The target is an oxidoreductase from Streptomyces, possibly a single domain of it.

Target sequence: MSYPYELGGEALWDAGYHSGRLYASLARGAAESVGLPTGLTETPHGSCDIDLPTFRAFVQGLYARYSSTSHPVTHGLARGLLVTSLVLLERAGAPLTLKPEHEEALGEEKTAFAHAMGDGEQGRSLG

Starting nanobody, numbered sequentially along the chain: QVQLQESGGGLVQAGGSLRLSCAASGNPSRTRIMGWYRQAPGKEREFVAAIAYNDQTAYADSVKGRFTISRDNAKNTVYLQMNSLKPEDTAVYYCASFRGKYWGQGTQVTVSS

Predicted complex (target, then binder):
């Protein structure tokens, strides 16, 4: 059973049911903290529609909170949600520009998460 | 496979406008999300704008309010209307699709002061 995240009918992440629903729940909780809507809408058939401009603004808010501190517990609690969201934006063709230190710090995790969020193809290798 | 052909670049004075076009041919399932990127000399390629098949869009902060991406799905063509151009918009502009697998050859935009 899956819980796909879709933009314009294209699945950016064909998530497993539990992982996909966990991400949505974490995003909803973070939305209250960052003061922005997620841009994620659960459909009646167990998928999630992405509203691209809203979601991109939400992920910018997540990144701003991550960037505002170096506290290790705050980073640890936020990093999985942020990295998953960054992979989704890259797949939507609308990536964020991060500060160089965060590009370096998050790069390995983004690669690992992109692989685990699988369609069998990773970014530039699709074809 | 997909072929992307950009057009519409050129030299323009600051404050001016240009409209870029990107015609796509080939596998339509690989052009459902398309976008524009740009690369200035000595800099990394950067995101400018993206558009999905249902016309949802996203923009880099540096161009929001000045640039508008649109698409004509019947012609499989994407447009970038660039208004209020600034010298810092000078770059080669690339059309891209399928998560960056397919790229056009680029079109030069030069904004003079």
């Amino acid at each position: 059973m899956s819980y796909p995240y879709e933009l314009g009918g294209e699945a950016l992440w064909d998530a497993g049911y539990h992982s996909g629903r966990l991400y949505a729940s974490l995003a909803r909780g973070a939305a209250e903290s960052v003061g922005l809507p997620t841009g994620l809408t659960e459909t009646p058939h167990g998928s999630c529609d992405i509203d691209l401009p809203t979601f991109r603004a939400f992920v910018q808010g997540l990144y701003a909170r991550y960037s505002s501190t170096s506290h290790p517990v705050t980073h640890g609690l936020a990093r999985g949600l942020l990295v998953t969201s960054l992979v989704l934006l890259e797949r939507a063709g609308a990536p964020l520009t991060l500060k160089p230190e965060h590009e370096e710090a998050l790069g390995e995790e983004k690669t690992a998460f992109a692989h685990a969020m699988g369609d069998g193809e990773q970014g530039r290798s699709l074809g | 496979q997909v072929q992307l052909q950009e057009s519409g670049g050129g030299l323009v004075q600051a404050g001016g406008s240009l409209r870029l076009s990107c015609a796509a041919s080939g596998n339509p399932s690989r052009t459902r999300i398309m976008g524009w990127y740009r690369q200035a000399p000595g800099k990394e390629r950067e995101f400018v704008a993206a558009i999905a098949y249902n016309d949802q869009t996203a923009y880099a902060d540096s161009v929001k309010g000045r640039f508008t991406i649109s698409r004509d799905n019947a012609k499989n063509t994407v447009y970038l209307q660039m208004n209020s151009l600034k010298p810092e918009d000078t770059a080669v502009y690339y059309c891209a699709s399928f998560r960056g697998k397919y790229w056009g050859q680029g079109t030069q935009v030069t904004v003079s002061s």

All structures and binding outcomes here come from computational prediction, and none has been measured at the bench.

The first design makes the replacement R99H in the nanobody's CDR3. Arg99 forms a salt bridge with target Asp119 and lies against target Arg91, despite their like charges. Predicted affinity falls, so the starting sequence remains the running best. Histidine still meets Arg91 and hydrogen-bonds to its backbone, but the shorter side chain gives up Asp119, which probably accounts for the drop.

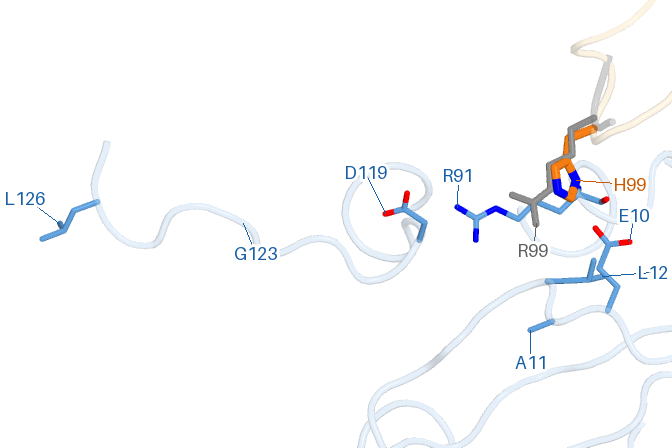
R99H near target Glu10, Arg91 and Asp119, with the old side chain in gray, the new one in orange and target residues in blue. Each close-up shows one of several predicted models, with close polar atoms joined by dashes; a bond that most other predictions lack is treated as absent in the text.

Y53N replaces a CDR2 tyrosine that has no lasting contact with the target. The modelled interface improves, and this becomes the running best. Asn53 rests against target Gly8 and hydrogen-bonds to its backbone, while binder Arg32 gains a bond to the backbone of target Gly9. Glycines leave the main chain accessible, which likely suits a compact polar partner.

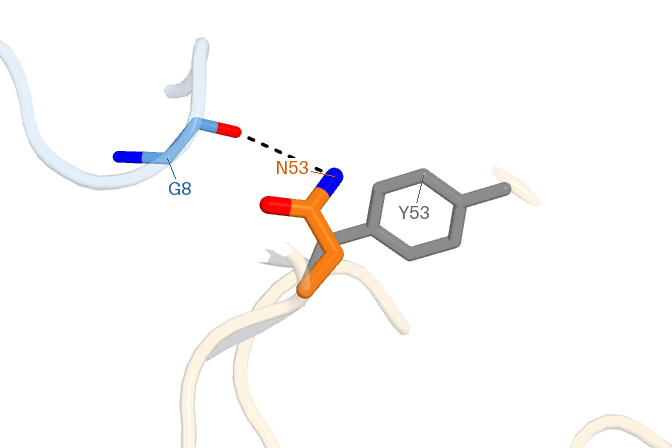
Y53N beside target Gly8.

Q56E alters a CDR2 glutamine that touches target Asp51 and hydrogen-bonds to the backbone of target Leu52. Predicted binding is reduced. Glutamate keeps the backbone bond but brings a negative charge next to Asp51, so repulsion is the likely cost.

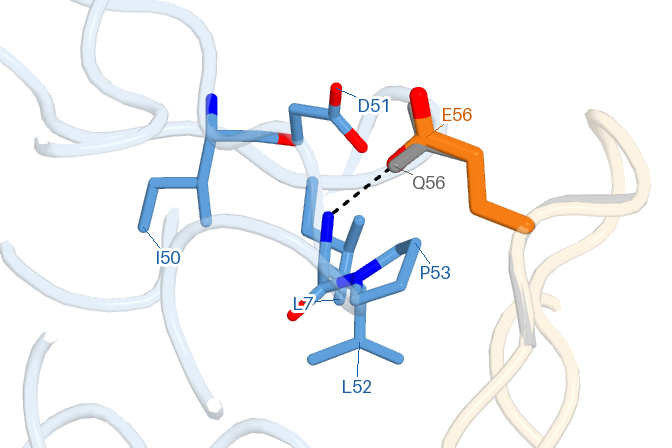
Q56E with target Ile50, Asp51 and Leu52.

R99H is now made on the Asn53 background. Here Arg99 forms a salt bridge with target Glu10, bonds to the backbones of target Ala11 and Asp119, and touches target Arg91. Predicted affinity falls again. Histidine retains only the Arg91 contact, apparently too short to span the site.

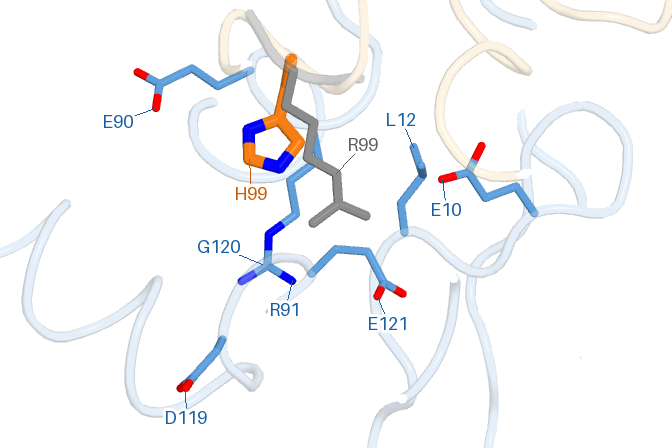
R99H among target Glu10, Arg91 and Asp119.

A58Q changes a CDR2 alanine that sits against target Leu52. The modelled interface deteriorates sharply. The nanobody can no longer be placed with confidence, so there are no new contacts to read, though a long polar side chain plausibly fits badly against the leucine.

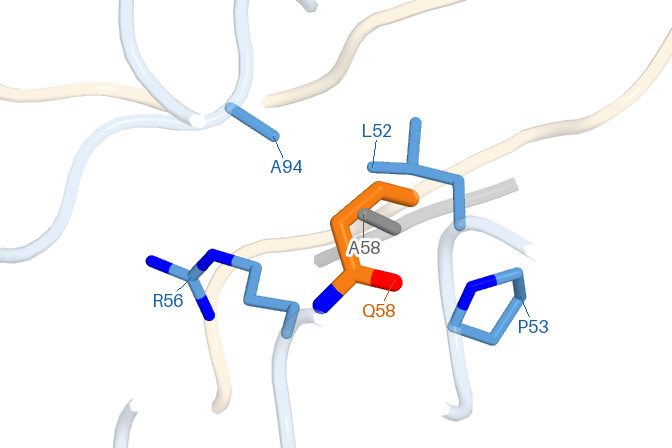
A58Q with target Leu52, Pro53, Arg56 and Ala94.

A58R gives the same alanine, still resting on target Leu52, a long and positively charged side chain. Predicted binding is greatly reduced, again without a reliable docking arrangement. Crowding is a reasonable guess, perhaps made worse by the charge of nearby target Arg56.

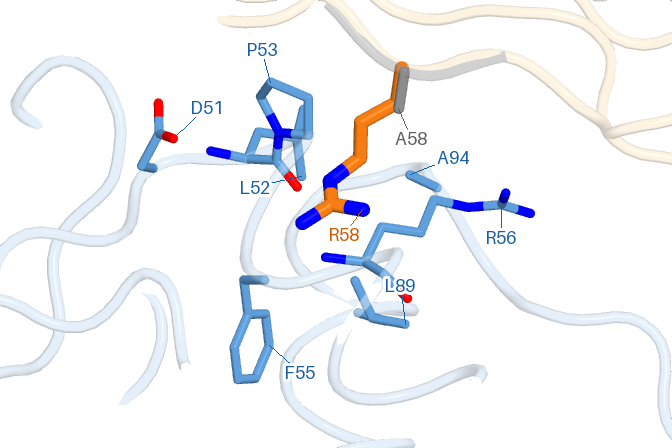
A58R laid onto the earlier design's pose, near target Leu52, Pro53 and Arg56.

N53S shortens the asparagine that lies against target Gly8 and bonds to its backbone. The result is a fall in predicted affinity. Serine preserves that hydrogen bond but not the close fit, and binder Arg32 and Ile33 lose their holds on target Gly9 and Leu7. The Gly8 bond alone seems insufficient when these neighboring contacts slip.

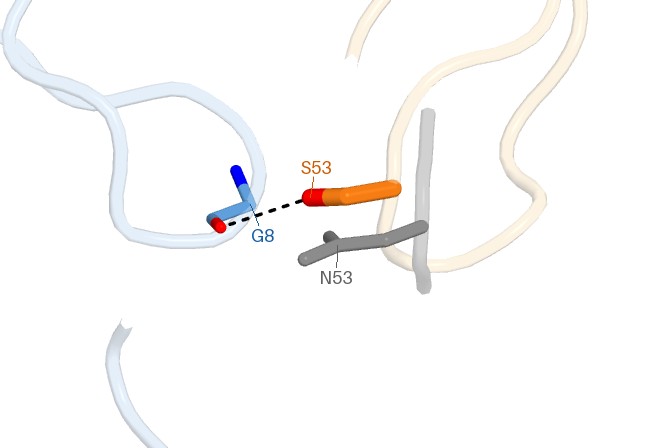
N53S next to target Gly8.

N54H/R99N combines a CDR2 and a CDR3 replacement. Asn54 touches target Gly8, and Arg99 links target Glu10, Ala11, Arg91 and Asp119. Predicted affinity falls steeply. His54 finds no stable partner, Asn99 only grazes Arg91, and binder Asn53 loses its bond to Gly8, although binder Gln56 picks up target Leu7. Both loops give up contacts, so the loss cannot be assigned to one replacement.

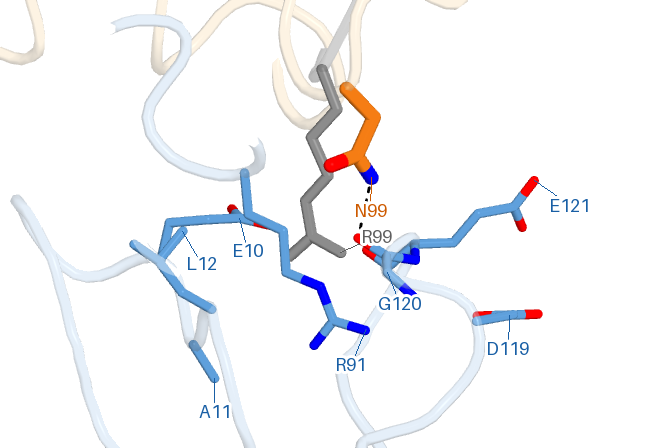
R99N with target Glu10, Arg91 and Asp119.

F98L swaps out a CDR3 phenylalanine whose ring lies against target Glu121. The modelled interface deteriorates badly. Leucine leaves Glu121 and just brushes target Glu10. Binder Gln56 gains a hydrogen bond to target Asp51, but binder Arg32 loses its bond to target Gly9. The broad, flat ring may help position the surrounding loops in a way that leucine cannot.

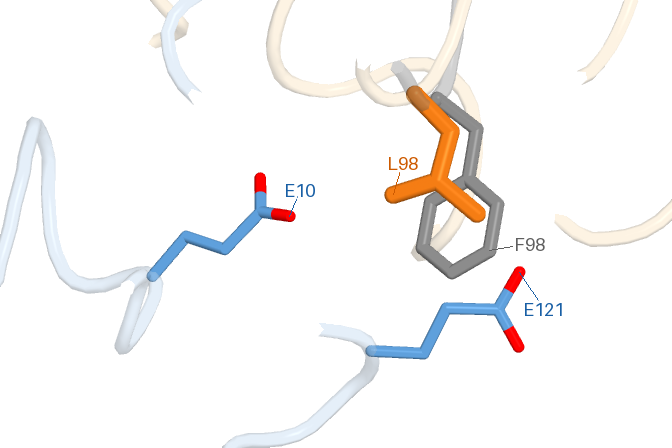
F98L near target Glu10 and Glu121.

In N54D/F98Y, the outgoing asparagine touches target Gly8 and the outgoing phenylalanine touches target Glu121. Predicted binding is essentially unchanged, and neither replacement is carried forward. Tyr98 hydrogen-bonds to Glu121, while Asp54 and binder Asn53 both sit less closely against Gly8. The individual effects cannot be separated here.

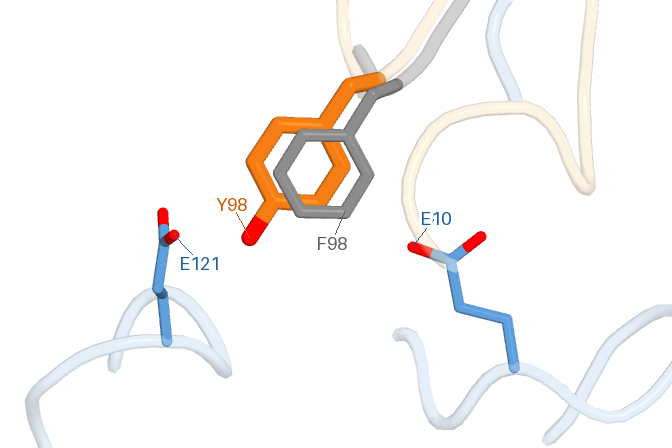
F98Y with target Glu10 and Glu121.

T57V trades a hydroxyl for a methyl group in CDR2, where threonine makes only glancing contact with target Leu52 and Pro53. Predicted affinity rises, making Y53N/T57V the running best. Valine touches the same residues just as lightly, and binder Tyr37 loses contact with target Pro95. The contacts do not explain the gain.

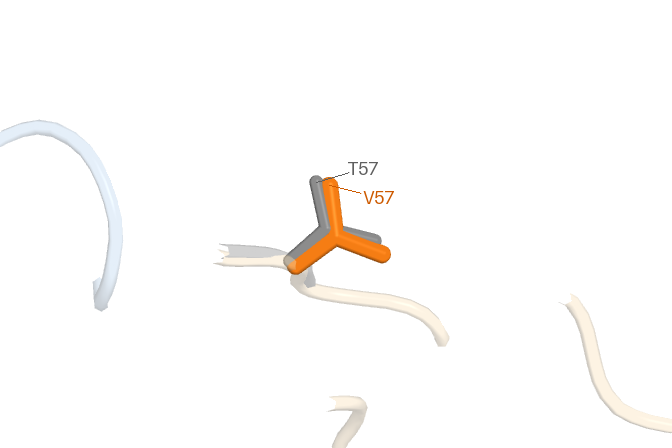
T57V, with no target residue close enough to be drawn.

F98Y on its own adds a hydroxyl to the ring that rests on target Glu121. Predicted binding is reduced. Tyrosine keeps that contact and adds a hydrogen bond, and binder Gln56 reaches target Leu7. However, Gln56 loses its bond to the backbone of target Ile50, and binder Ile33 parts from target Glu10. The new bond may come at the price of a poorer fit elsewhere.

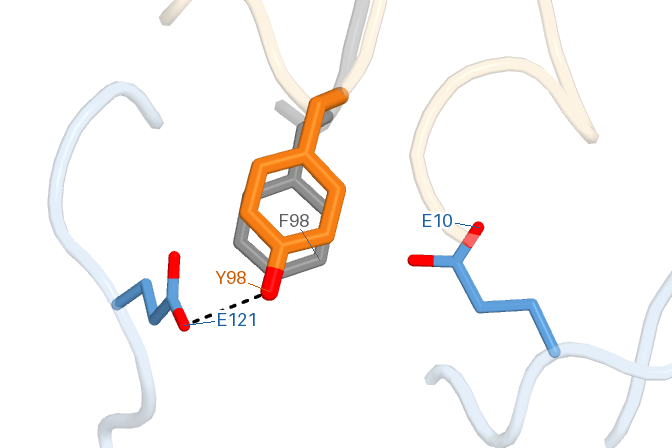
F98Y alongside target Glu10 and Glu121.

A50V/V57Y enlarges two CDR2 residues. Ala50 skims target Ala92, Gly93 and Ala94, and Val57 skims target Leu52 and Pro53. The modelled interface holds about level, so the running best stays. Val50 settles against Gly93 and Ala94, while Tyr57 remains peripheral. Binder Arg32 and Gln56 gain contacts with target Glu10 and Leu7, but binder Ile33 leaves Ala92 and Gln56 loses its bond to target Ile50. These shifts may simply cancel.

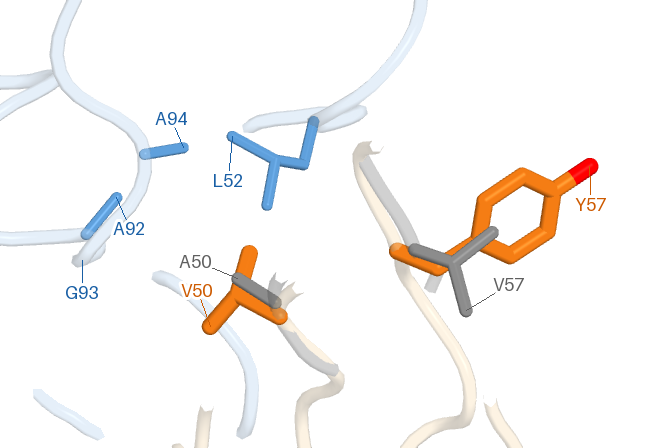
A50V/V57Y with target Leu52, Ala92, Gly93 and Ala94.

Next comes N54D/R99F. Asn54 now only brushes target Gly8, while Arg99 forms salt bridges with target Glu10 and Asp119, bonds to the backbone of target Ala11 and touches target Arg91. Predicted affinity falls a long way, and no dependable binding geometry emerges. N54D was tolerated alongside F98Y, which casts suspicion on phenylalanine, a side chain unable to hydrogen-bond to either acid. Neither replacement is tested alone, however.

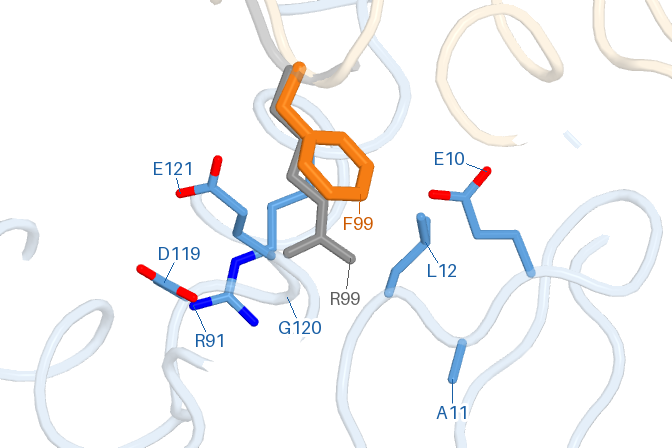
R99F near target Glu10, Arg91 and Asp119.

N53Y/F98R replaces the asparagine bonded to target Gly8 and the phenylalanine lying on target Glu121. Predicted binding is strongly reduced. Arg98 looks well connected, with a salt bridge to target Glu10 and bonds to the backbones of target Ala11 and Gly120. Yet binder Arg99 loses Glu10 and Ala11, so the new arginine seems largely to take over its neighbor's partners. Tyr53 hardly reaches Gly8, and binder Arg32 loses its bond to target Gly9. The earlier comparison of tyrosine with asparagine suggests that this reversion contributes.

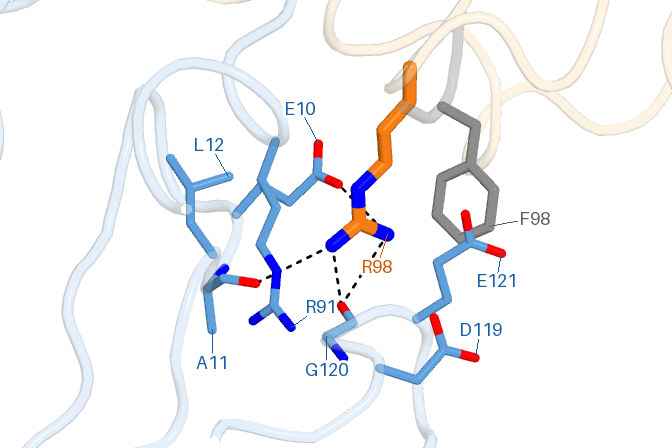
F98R among target Glu10, Ala11, Gly120 and Glu121.

R99W/G100M changes adjacent CDR3 positions. Arg99 pairs with target Glu10 and Asp119 and also contacts target Ala11 and Arg91, whereas Gly100 has no consistent partner. The modelled interface improves, and both replacements join the running best.

Trp99 hydrogen-bonds to Glu10 and lies against target Leu12, Arg91, Asp119 and Gly120. Met100 reaches target Glu90, Gly93 and Pro95. Binder Arg32, Asn54 and Gln56 also gain contacts, while binder Phe98 leaves target Glu121. Tryptophan offers a wide surface and a hydrogen-bond donor without placing a positive charge beside Arg91, and methionine covers ground that glycine could not. Either or both could explain the gain, but the salt bridges appear dispensable in this combination.

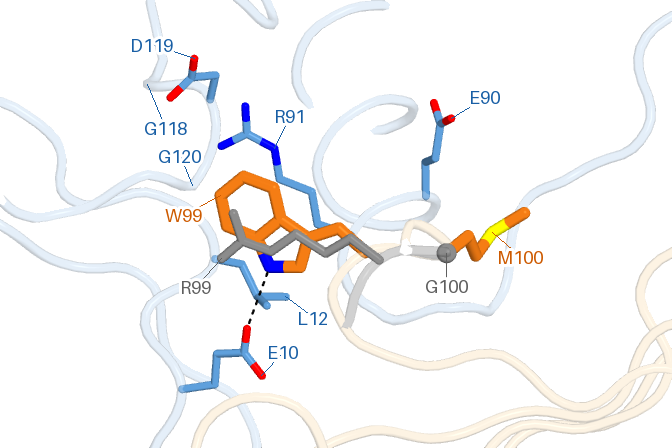
R99W/G100M with target Glu10, Leu12, Glu90, Arg91 and Asp119.

R32K/N53L involves CDR1 and CDR2. Arg32 bonds to the backbone of target Gly9 and touches target Glu10, and Asn53 bonds to target Gly8. Predicted affinity stays about the same, and the pair is not adopted. Lysine reproduces the arginine's contacts, while leucine loses the hydrogen bond and only grazes Gly8. The Gly9 bond, absent with tyrosine or serine at position 53, survives here and may matter more than the Gly8 bond.

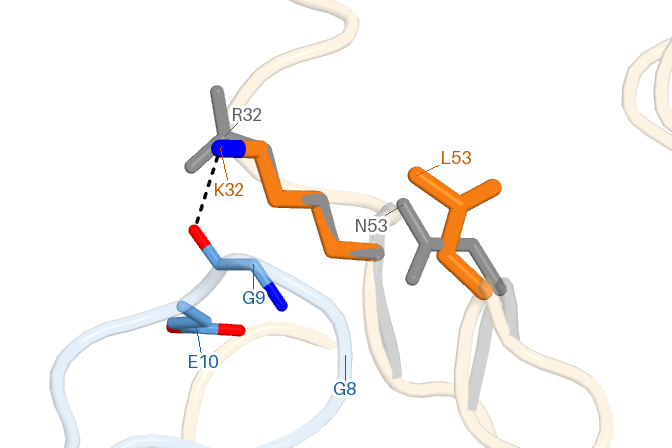
R32K/N53L beside target Gly8, Gly9 and Glu10.

A58I puts a larger hydrophobic side chain where alanine meets target Leu52. The modelled interface deteriorates. Isoleucine touches Leu52 and adds target Pro53 and Arg56, but binder Gln56 draws away from target Leu7 and Asp51, and binder Ile33 from target Glu10. Together with the glutamine and arginine results, this suggests that extra bulk here wedges the surfaces apart.

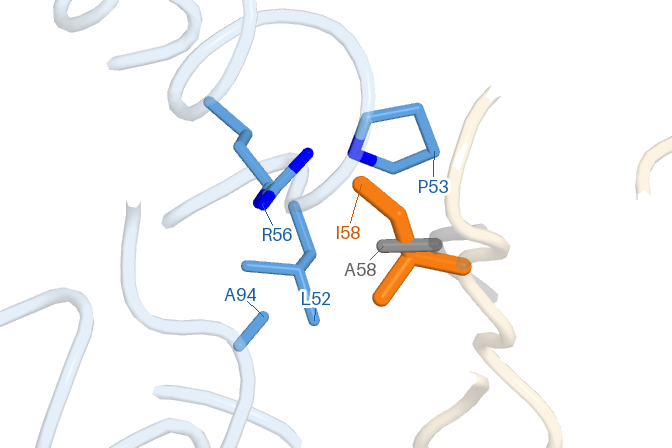
A58I against target Leu52, Pro53 and Arg56.

V57S replaces the valine that lightly touches target Leu52 and Pro53. Predicted binding is effectively unchanged, and valine stays. Serine makes the same faint contacts, so hydrophobicity at this position is an unconvincing explanation for the earlier T57V gain.

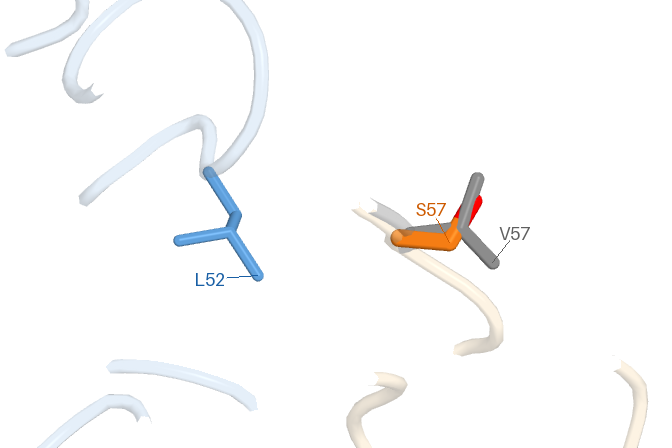
V57S near target Leu52.

The best design overall is Y53N/T57V/R99W/G100M, with a confidently modelled interface and much better predicted binding than the starting nanobody.

Final sequence: QVQLQESGGGLVQAGGSLRLSCAASGNPSRTRIMGWYRQAPGKEREFVAAIANNDQVAYADSVKGRFTISRDNAKNTVYLQMNSLKPEDTAVYYCASFWMKYWGQGTQVTVSS

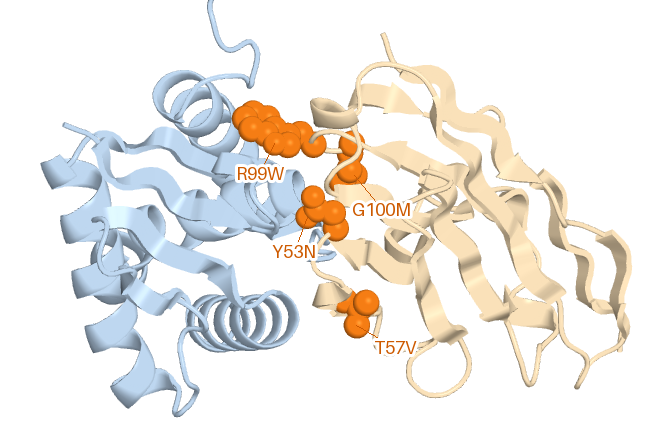
The final complex, with the target in pale blue, the binder in pale orange and the side chains that differ from the start as orange spheres.

For this target, the predictions favor a binder that combines backbone hydrogen bonds with close-fitting side chains. Along target Leu7 to Glu10, that means arginine or perhaps lysine at binder position 32, bonded to Gly9, and asparagine at 53, supported by Ile33, Ala52 and Asn54. Around target Ile50 to Leu52, they favor neutral glutamine at binder position 56 and a small alanine at 58. Valine at 57 is preferred over threonine for unclear reasons, and serine does about as well.

In CDR3, the favored combination is Phe98 with Trp99 and Met100. Tryptophan spans target Glu10, Leu12, Arg91 and Asp119, and methionine extends toward target Glu90 and Pro95. Framework residues Tyr37 and Phe47 cover the target's Gly93 to Pro95 loop, though neither is varied.

The predictions argue against a negative charge facing target Asp51, added bulk at binder position 58, a short side chain at 99, and leucine or tyrosine in place of Phe98. A new hydrogen bond or salt bridge is not enough to raise predicted affinity, especially when established contacts are lost along the way.